The target is an ester cyclase from Aequorivita.

Target sequence: MVDLNISYLERKIIMSKERNIQAQETFGDAVNSGNLENIRGVVSENVKDHDPAEIQGKGAQGFIDFFSMMRKAFPDFKVDVKHMVTDEENVSFAYTASGTHKGNFMGISPTGKSFQVRGMQISRFEDGKLIERWGSTDELGILKQLGFDPTS

Starting nanobody, numbered sequentially along its chain: QVQLQESGGGSVQAGGSLKLSCAASGRTFGLIIMGWFRQAPGQDREFVATIALNGYTRYADSVKGRFTISRDNAKNTGYLQMNSLKPEDTAVYYCAASHLMRRLDRPEDVYWGQGTQVTVSS

Backbone model:
Amino acid sequence: MVDLNISYLERKIIMSKERNIQAQETFGDAVNSGNLENIRGVVSENVKDHDPAEIQGKGAQGFIDFFSMMRKAFPDFKVDVKHMVTDEENVSFAYTASGTHKGNFMGISPTGKSFQVRGMQISRFEDGKLIERWGSTDELGILKQLGFDPTS
Amino acid sequence: QVQLQESGGGSVQAGGSLKLSCAASGRTFGLIIMGWFRQAPGQDREFVATIALNGYTRYADSVKGRFTISRDNAKNTGYLQMNSLKPEDTAVYYCAASHLMRRLDRPEDVYWGQGTQVTVSS
């Protein structure tokens, strides 16, 4: 026996999930293609980033500037989503981030070496706009693979 | 494998100035972020300022316009120029540094100095 209110809520959750997944994919495609201005369409003006880089500014422009810097250092910079779990408002995913060090990276001259590391993120959405994120990328792994192991 | 040594603390009258130094030694190549935190008695340690290897700076609102962070990358030394000091600036000031881009307010992979006392009298 199906309650009409339950069926309606189930359909609303499915549509919300699909909208949020598409928004996250739009963000990822912007990063991977270098068409970084497309990030603006999927980020709320009031977005809260819990795990920004130290040099990352606020809002959509903060993301755009950060990934612009990354793509100058690593022109082939790529985020490849490996697994995704969602609920009504959240998109959570594991990814691989990769690149080849061909440009200046935070004052570090290019080494020509490549990296491939794990990252994880939780993105919370409202109406297909990112309003909140937590994330962690294996930055130590990047340094080790580029030949700068600070732990040894 | 990075050691941080603060200097330049002391006592001053309100309105005065001090300049703190933080000398880094050990594995200092690629020390992307240097910064300063402070802790008054009975308070949590709070962010003051950071400077990245490429010159980008960030300041706490409470010190913006009065404090200036800088670094001399050839000497592996960071500096905090503190002007127009107030009694509220009284604290132990800690140098912090990291090889990573993430914010220093997370404790993993962050090097800390032992701290230097700053006391501002009314």

Nothing here is measured in a lab: every structure and every outcome is a computed prediction.

## Candidate 1

Q: Binder Ile32 in CDR1 rests on target Met106, while Ala52 in CDR2 grazes target Ile55 and Met106. Is Ile32Leu with Ala52Val predicted to bind better or worse than the starting design, our first reference?

A: Better, and both replacements carry forward. Leu32 also reaches target Ile108, Val52 settles against Ile55 and Met106, and binder Asn54 and Arg103 gain backbone hydrogen bonds. Fuller coverage of this hydrophobic patch probably helps.

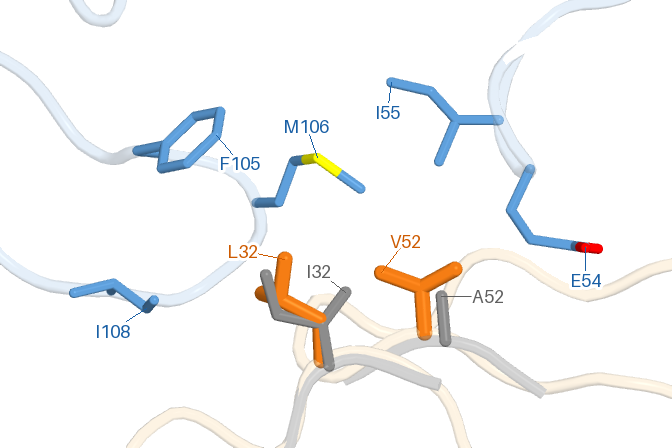
Ile32Leu and Ala52Val by target Ile55, Met106 and Ile108, with old side chains gray, new ones orange and target residues blue. Dashes in these pictures mark polar contacts in a single prediction; the description keeps to bonds found in a majority of the models.

## Candidate 2

Q: In the binder's CDR3, His99 touches target Pro150 and Leu100 touches target Glu139. After His99Phe and Leu100Phe, does the binder bind more or less avidly?

A: More avidly, the prediction says, making this the reference. Phe99 keeps Pro150, while Phe100 spans target Glu139, Leu140 and Leu143, plausibly because a broad ring suits those helical leucines. Binder Arg27 trades target Ser152 for the backbone of Phe148 and Asp149.

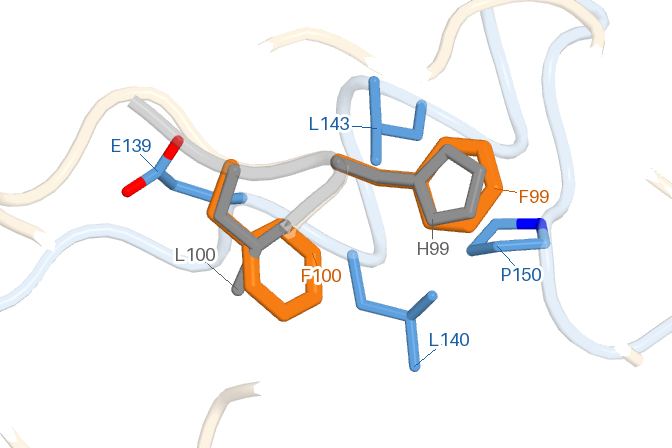
His99Phe and Leu100Phe by target Glu139, Leu140, Leu143 and Pro150.

## Candidate 3

Q: Binder Arg27 hydrogen-bonds to the backbone of target Phe148 and Asp149, and Leu104's backbone bonds to target Glu54. Does Arg27Lys with Leu104Tyr strengthen, weaken or preserve binding?

A: It greatly weakens it, by this estimate. The binder shifts, and neither new residue holds a steady contact. Lysine may be unable to reproduce arginine's branched hydrogen bonding, though tyrosine's bulk could also be responsible.

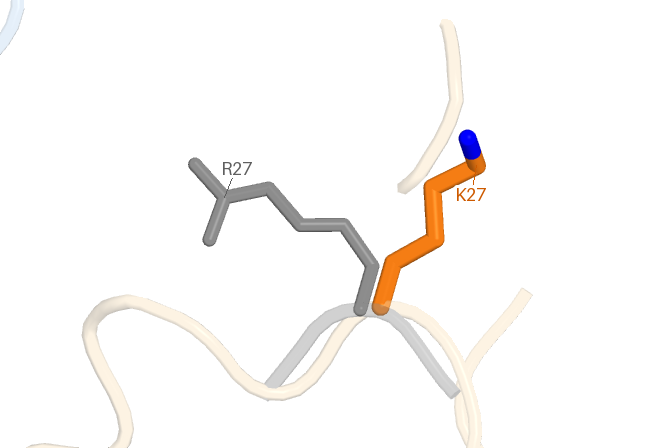
Arg27Lys with the two designs superimposed and no target residue near enough to draw.

## Candidate 4

Q: Binder Leu32 covers target Met106 and Ile108, and Ile33 lies against target Glu54. Would Leu32Met with Ile33His bind better or worse than the reference?

A: Far worse, as modelled, with no reliable placement on the target. Both replacements remove branched hydrophobic side chains, which may be needed for a snug fit.

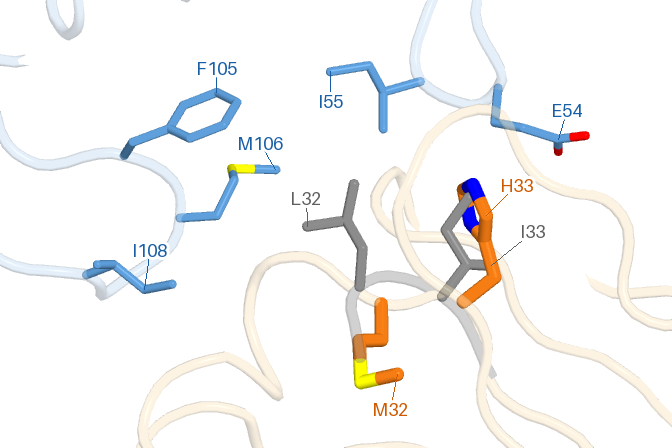
Leu32Met and Ile33His by target Glu54, Met106 and Ile108.

## Candidate 5

Q: Binder Phe99 sits on target Pro150, and Phe100 on target Glu139, Leu140 and Leu143. Is binding more or less avid after Phe99Arg and Phe100Val?

A: Much less avid, the model suggests, and the binding arrangement becomes uncertain. Exchanging two rings for a charge and a short branch probably sacrifices hydrophobic packing.

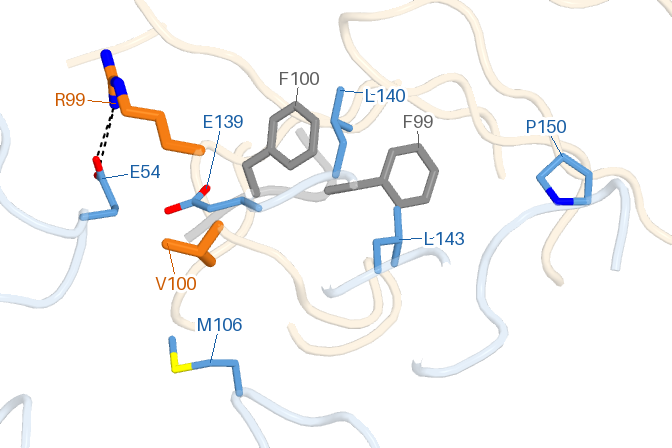
Phe99Arg and Phe100Val by target Glu139, Leu140, Leu143 and Pro150.

## Candidate 6

Q: Binder Phe29 leans on target Phe148. Binder Met101 nestles among target Phe66, Met70, Phe105 and Met106, its backbone bonding to Glu54 and Glu139. What is the best estimate for Phe29Gly with Met101Leu?

A: Predicted binding is preserved, and the reference stays. Leu101 retains those four hydrophobic neighbours and both bonds, so leucine apparently fits the pocket too. Gly29 hardly reaches Phe148, suggesting that the ring is dispensable.

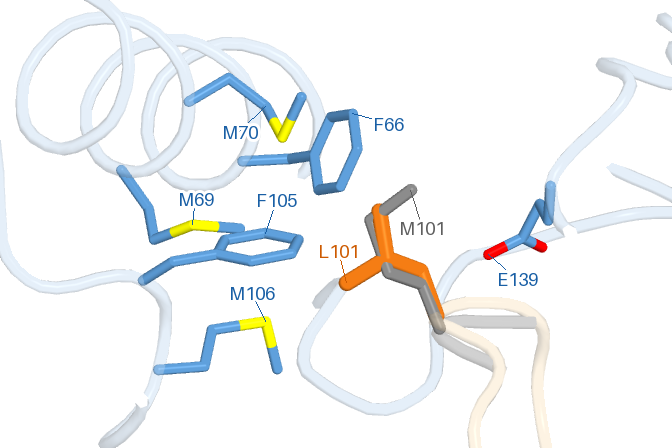
Met101Leu by target Phe66, Met70, Phe105 and Met106.

## Candidate 7

Q: In the binder's CDR2, Leu53 contacts target Gly107 and Ile108, while CDR3's Phe100 covers target Glu139, Leu140 and Leu143. How does a variant carrying Leu53Thr and Phe100Tyr compare with the reference?

A: Computed binding drops sharply, and no dependable pose emerges. Each replacement brings a hydroxyl to a largely nonpolar surface, where burying it may be costly.

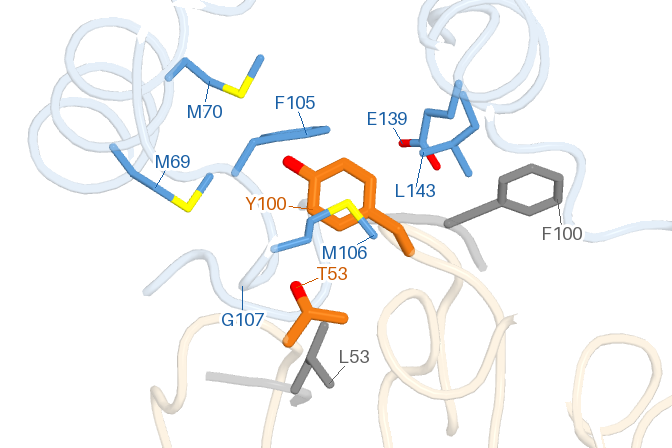
Leu53Thr and Phe100Tyr by target Met106, Gly107, Glu139 and Leu143.

## Candidate 8

Q: Binder Thr50 hydrogen-bonds to target Glu54, and binder Asn54 lies on target Met106, pairing with its backbone. Does the binder hold more or less avidly with Thr50Asn and Asn54His?

A: Far less avidly, in the prediction, which cannot place it with confidence. Both new residues are polar but larger, so they may upset closely spaced hydrogen bonds.

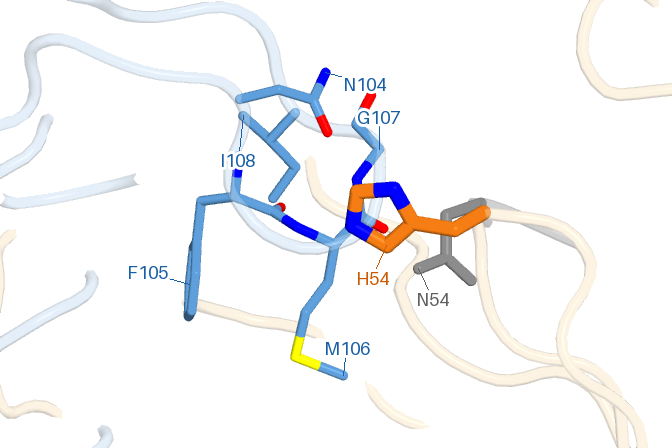
Asn54His by target Phe105, Met106 and Gly107, with the designs superimposed.

## Candidate 9

Q: Binder Arg102 forms a salt bridge and a backbone hydrogen bond with target Glu139. Binder Arg103 contacts target Pro52, Glu54 and Gln56. Do Arg102Lys and Arg103Lys strengthen, weaken or preserve binding?

A: They preserve it, by this estimate, leaving the reference in place. The salt bridge and the Gln56 bond disappear, but backbone bonds to Glu139 and Pro52 survive, as does the packing. These probably matter more than the arginine tips.

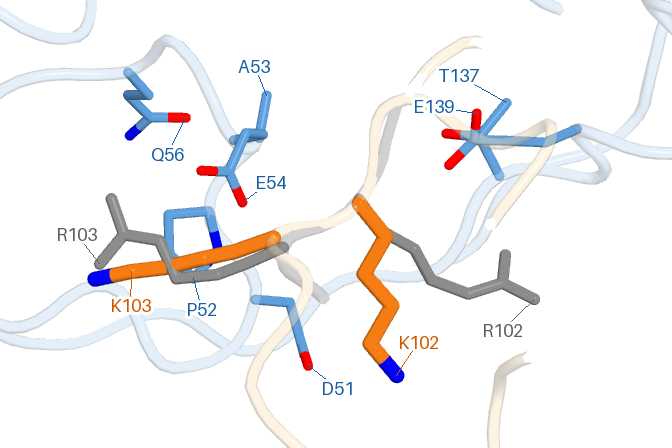
Arg102Lys and Arg103Lys by target Pro52, Glu54, Gln56 and Glu139.

## Candidate 10

Q: Binder Tyr56 rests on target Ile55, and Arg103 runs along target Pro52, Glu54 and Gln56. Is Tyr56Ile with Arg103Tyr better or worse than the reference?

A: Predicted binding is much worse, without a trustworthy pose. Position 103 accepts lysine, so it may need a flexible, positive chain beside acidic Glu54. Losing the ring at 56 could matter too.

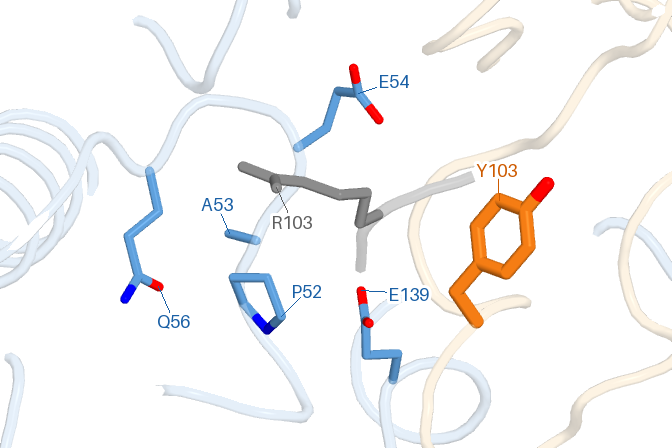
Arg103Tyr by target Pro52, Glu54 and Gln56, with the designs superimposed.

## Candidate 11

Q: Binder Tyr56 touches target Ile55, and Phe99 touches target Pro150. Is binding more or less avid after Tyr56Thr and Phe99His?

A: Much less avid, as computed, and the pose is unresolved. Earlier designs dock with His99, so suspicion falls on losing Tyr56, although neither replacement is tested alone.

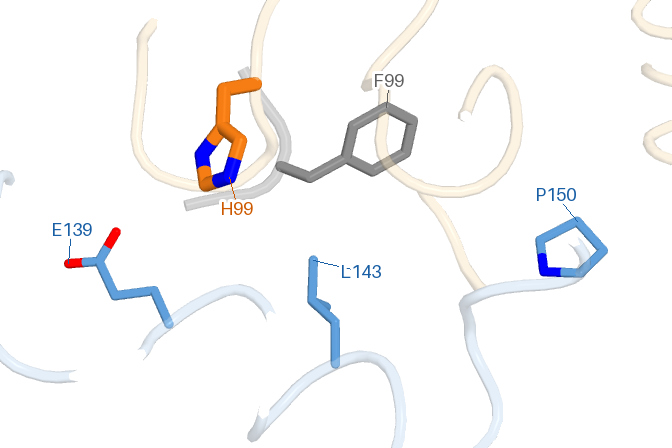
Phe99His by target Glu139, Leu143 and Pro150.

## Candidate 12

Q: Binder Phe100 spans target Glu139, Leu140 and Leu143, and Arg102 pairs with Glu139. Does Phe100Gly with Arg102Lys strengthen, weaken or preserve binding?

A: It weakens it, by this estimate. Gly100 abandons both leucines, and Lys102 only brushes Glu139 and target residues 51–54. Since candidate 9 tolerates Lys102, the missing ring is the likelier cause.

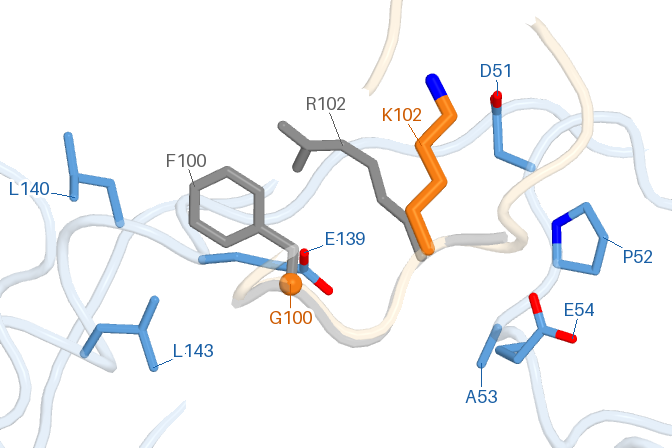
Phe100Gly and Arg102Lys by target Glu54, Glu139, Leu140 and Leu143.

## Candidate 13

Q: Binder Arg27 bonds to the backbone of target Phe148 and Asp149, while Leu32 covers target Met106 and Ile108. Would Arg27Glu with Leu32Met bind better or worse?

A: Far worse, the model predicts, finding no convincing placement. Glutamate cannot donate arginine's hydrogen bonds and may repel Asp149. However, Met32 also appears in candidate 4, so either could be responsible.

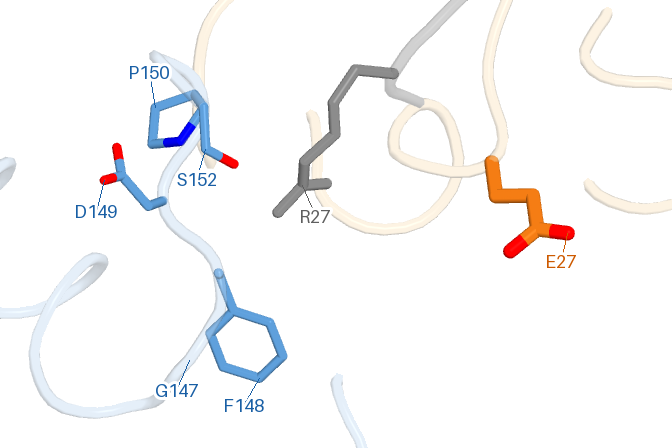
Arg27Glu by target Phe148, Asp149 and Pro150, with the designs superimposed.

## Candidate 14

Q: Binder Arg27 reaches target Phe148 and Asp149, and Phe100 lies over target Glu139, Leu140 and Leu143. Do Arg27Asn and Phe100Ala give more or less avid binding?

A: Much less avid binding is predicted, with no settled pose. Candidate 12 still docks with glycine at 100, so asparagine's short reach probably adds to the cost of losing the ring.

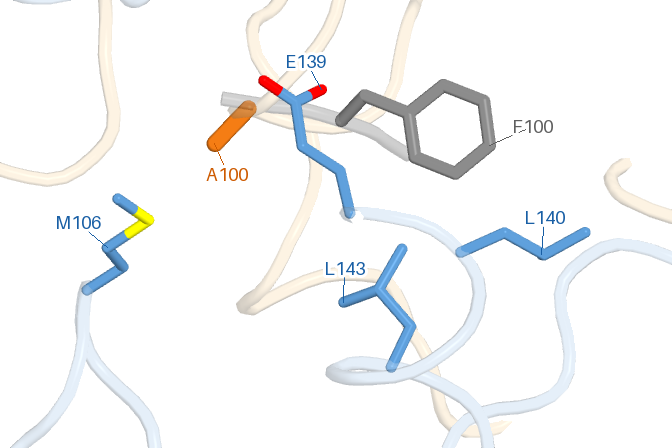
Phe100Ala by target Glu139, Leu140 and Leu143.

## Candidate 15

Q: Binder Phe29 touches target Phe148, and Leu104's backbone bonds to target Glu54. Does Phe29Ser with Leu104Pro strengthen, weaken or preserve binding?

A: It strengthens it, by this estimate, and becomes the reference. Ser29 only skims Phe148. Pro104 cannot donate the backbone bond but presses against Glu54, with which binder Arg103 gains a salt bridge, while Arg102 loses its bridge to target Glu139. Proline may stiffen CDR3 favorably, though the replacements' contributions cannot be separated.

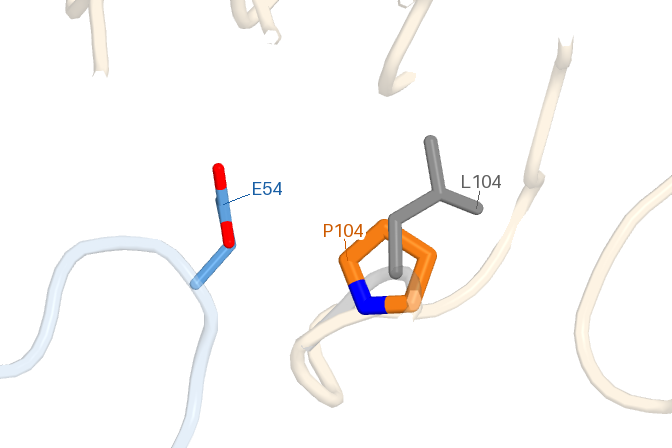
Leu104Pro beside target Glu54.

## The resulting design

Candidate 15 is the overall best, predicted to bind far better than the start. It carries Phe29Ser, Ile32Leu, Ala52Val, His99Phe, Leu100Phe and Leu104Pro.

Final sequence: QVQLQESGGGSVQAGGSLKLSCAASGRTSGLLIMGWFRQAPGQDREFVATIVLNGYTRYADSVKGRFTISRDNAKNTGYLQMNSLKPEDTAVYYCAASFFMRRPDRPEDVYWGQGTQVTVSS

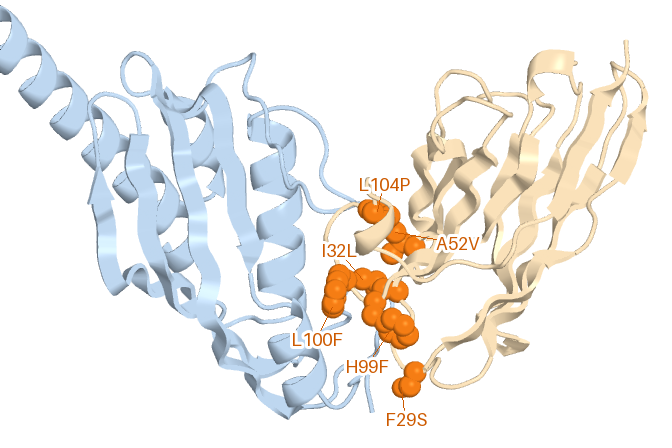
The final complex, with the target pale blue, the binder pale orange and replaced side chains as orange spheres.

## What this target wants

The predictions favor broad hydrophobic coverage: binder Leu32, Val52 and Leu53 over target residues 106–108, methionine or leucine at 101 in the pocket by target Phe66 and Met70, and Phe100 on target Leu140 and Leu143. Binder Tyr56 and Phe99 add rings against target Ile55 and Pro150.

They also favor polar anchors: binder Thr50, Arg58 and Arg103 around target Glu54, Arg27 at the backbone of target Asp149, and backbone bonds from binder residues 54 and 101–103. Lysine is tolerated at 102 and 103, proline suits 104, and 29 can be small.

Replacements always come in pairs here, so individual blame is tentative. Still, the predictions argue against replacing binder Arg27 or Tyr56, shrinking Phe100, enlarging Thr50 and Asn54, or putting polar groups on the hydrophobic patches.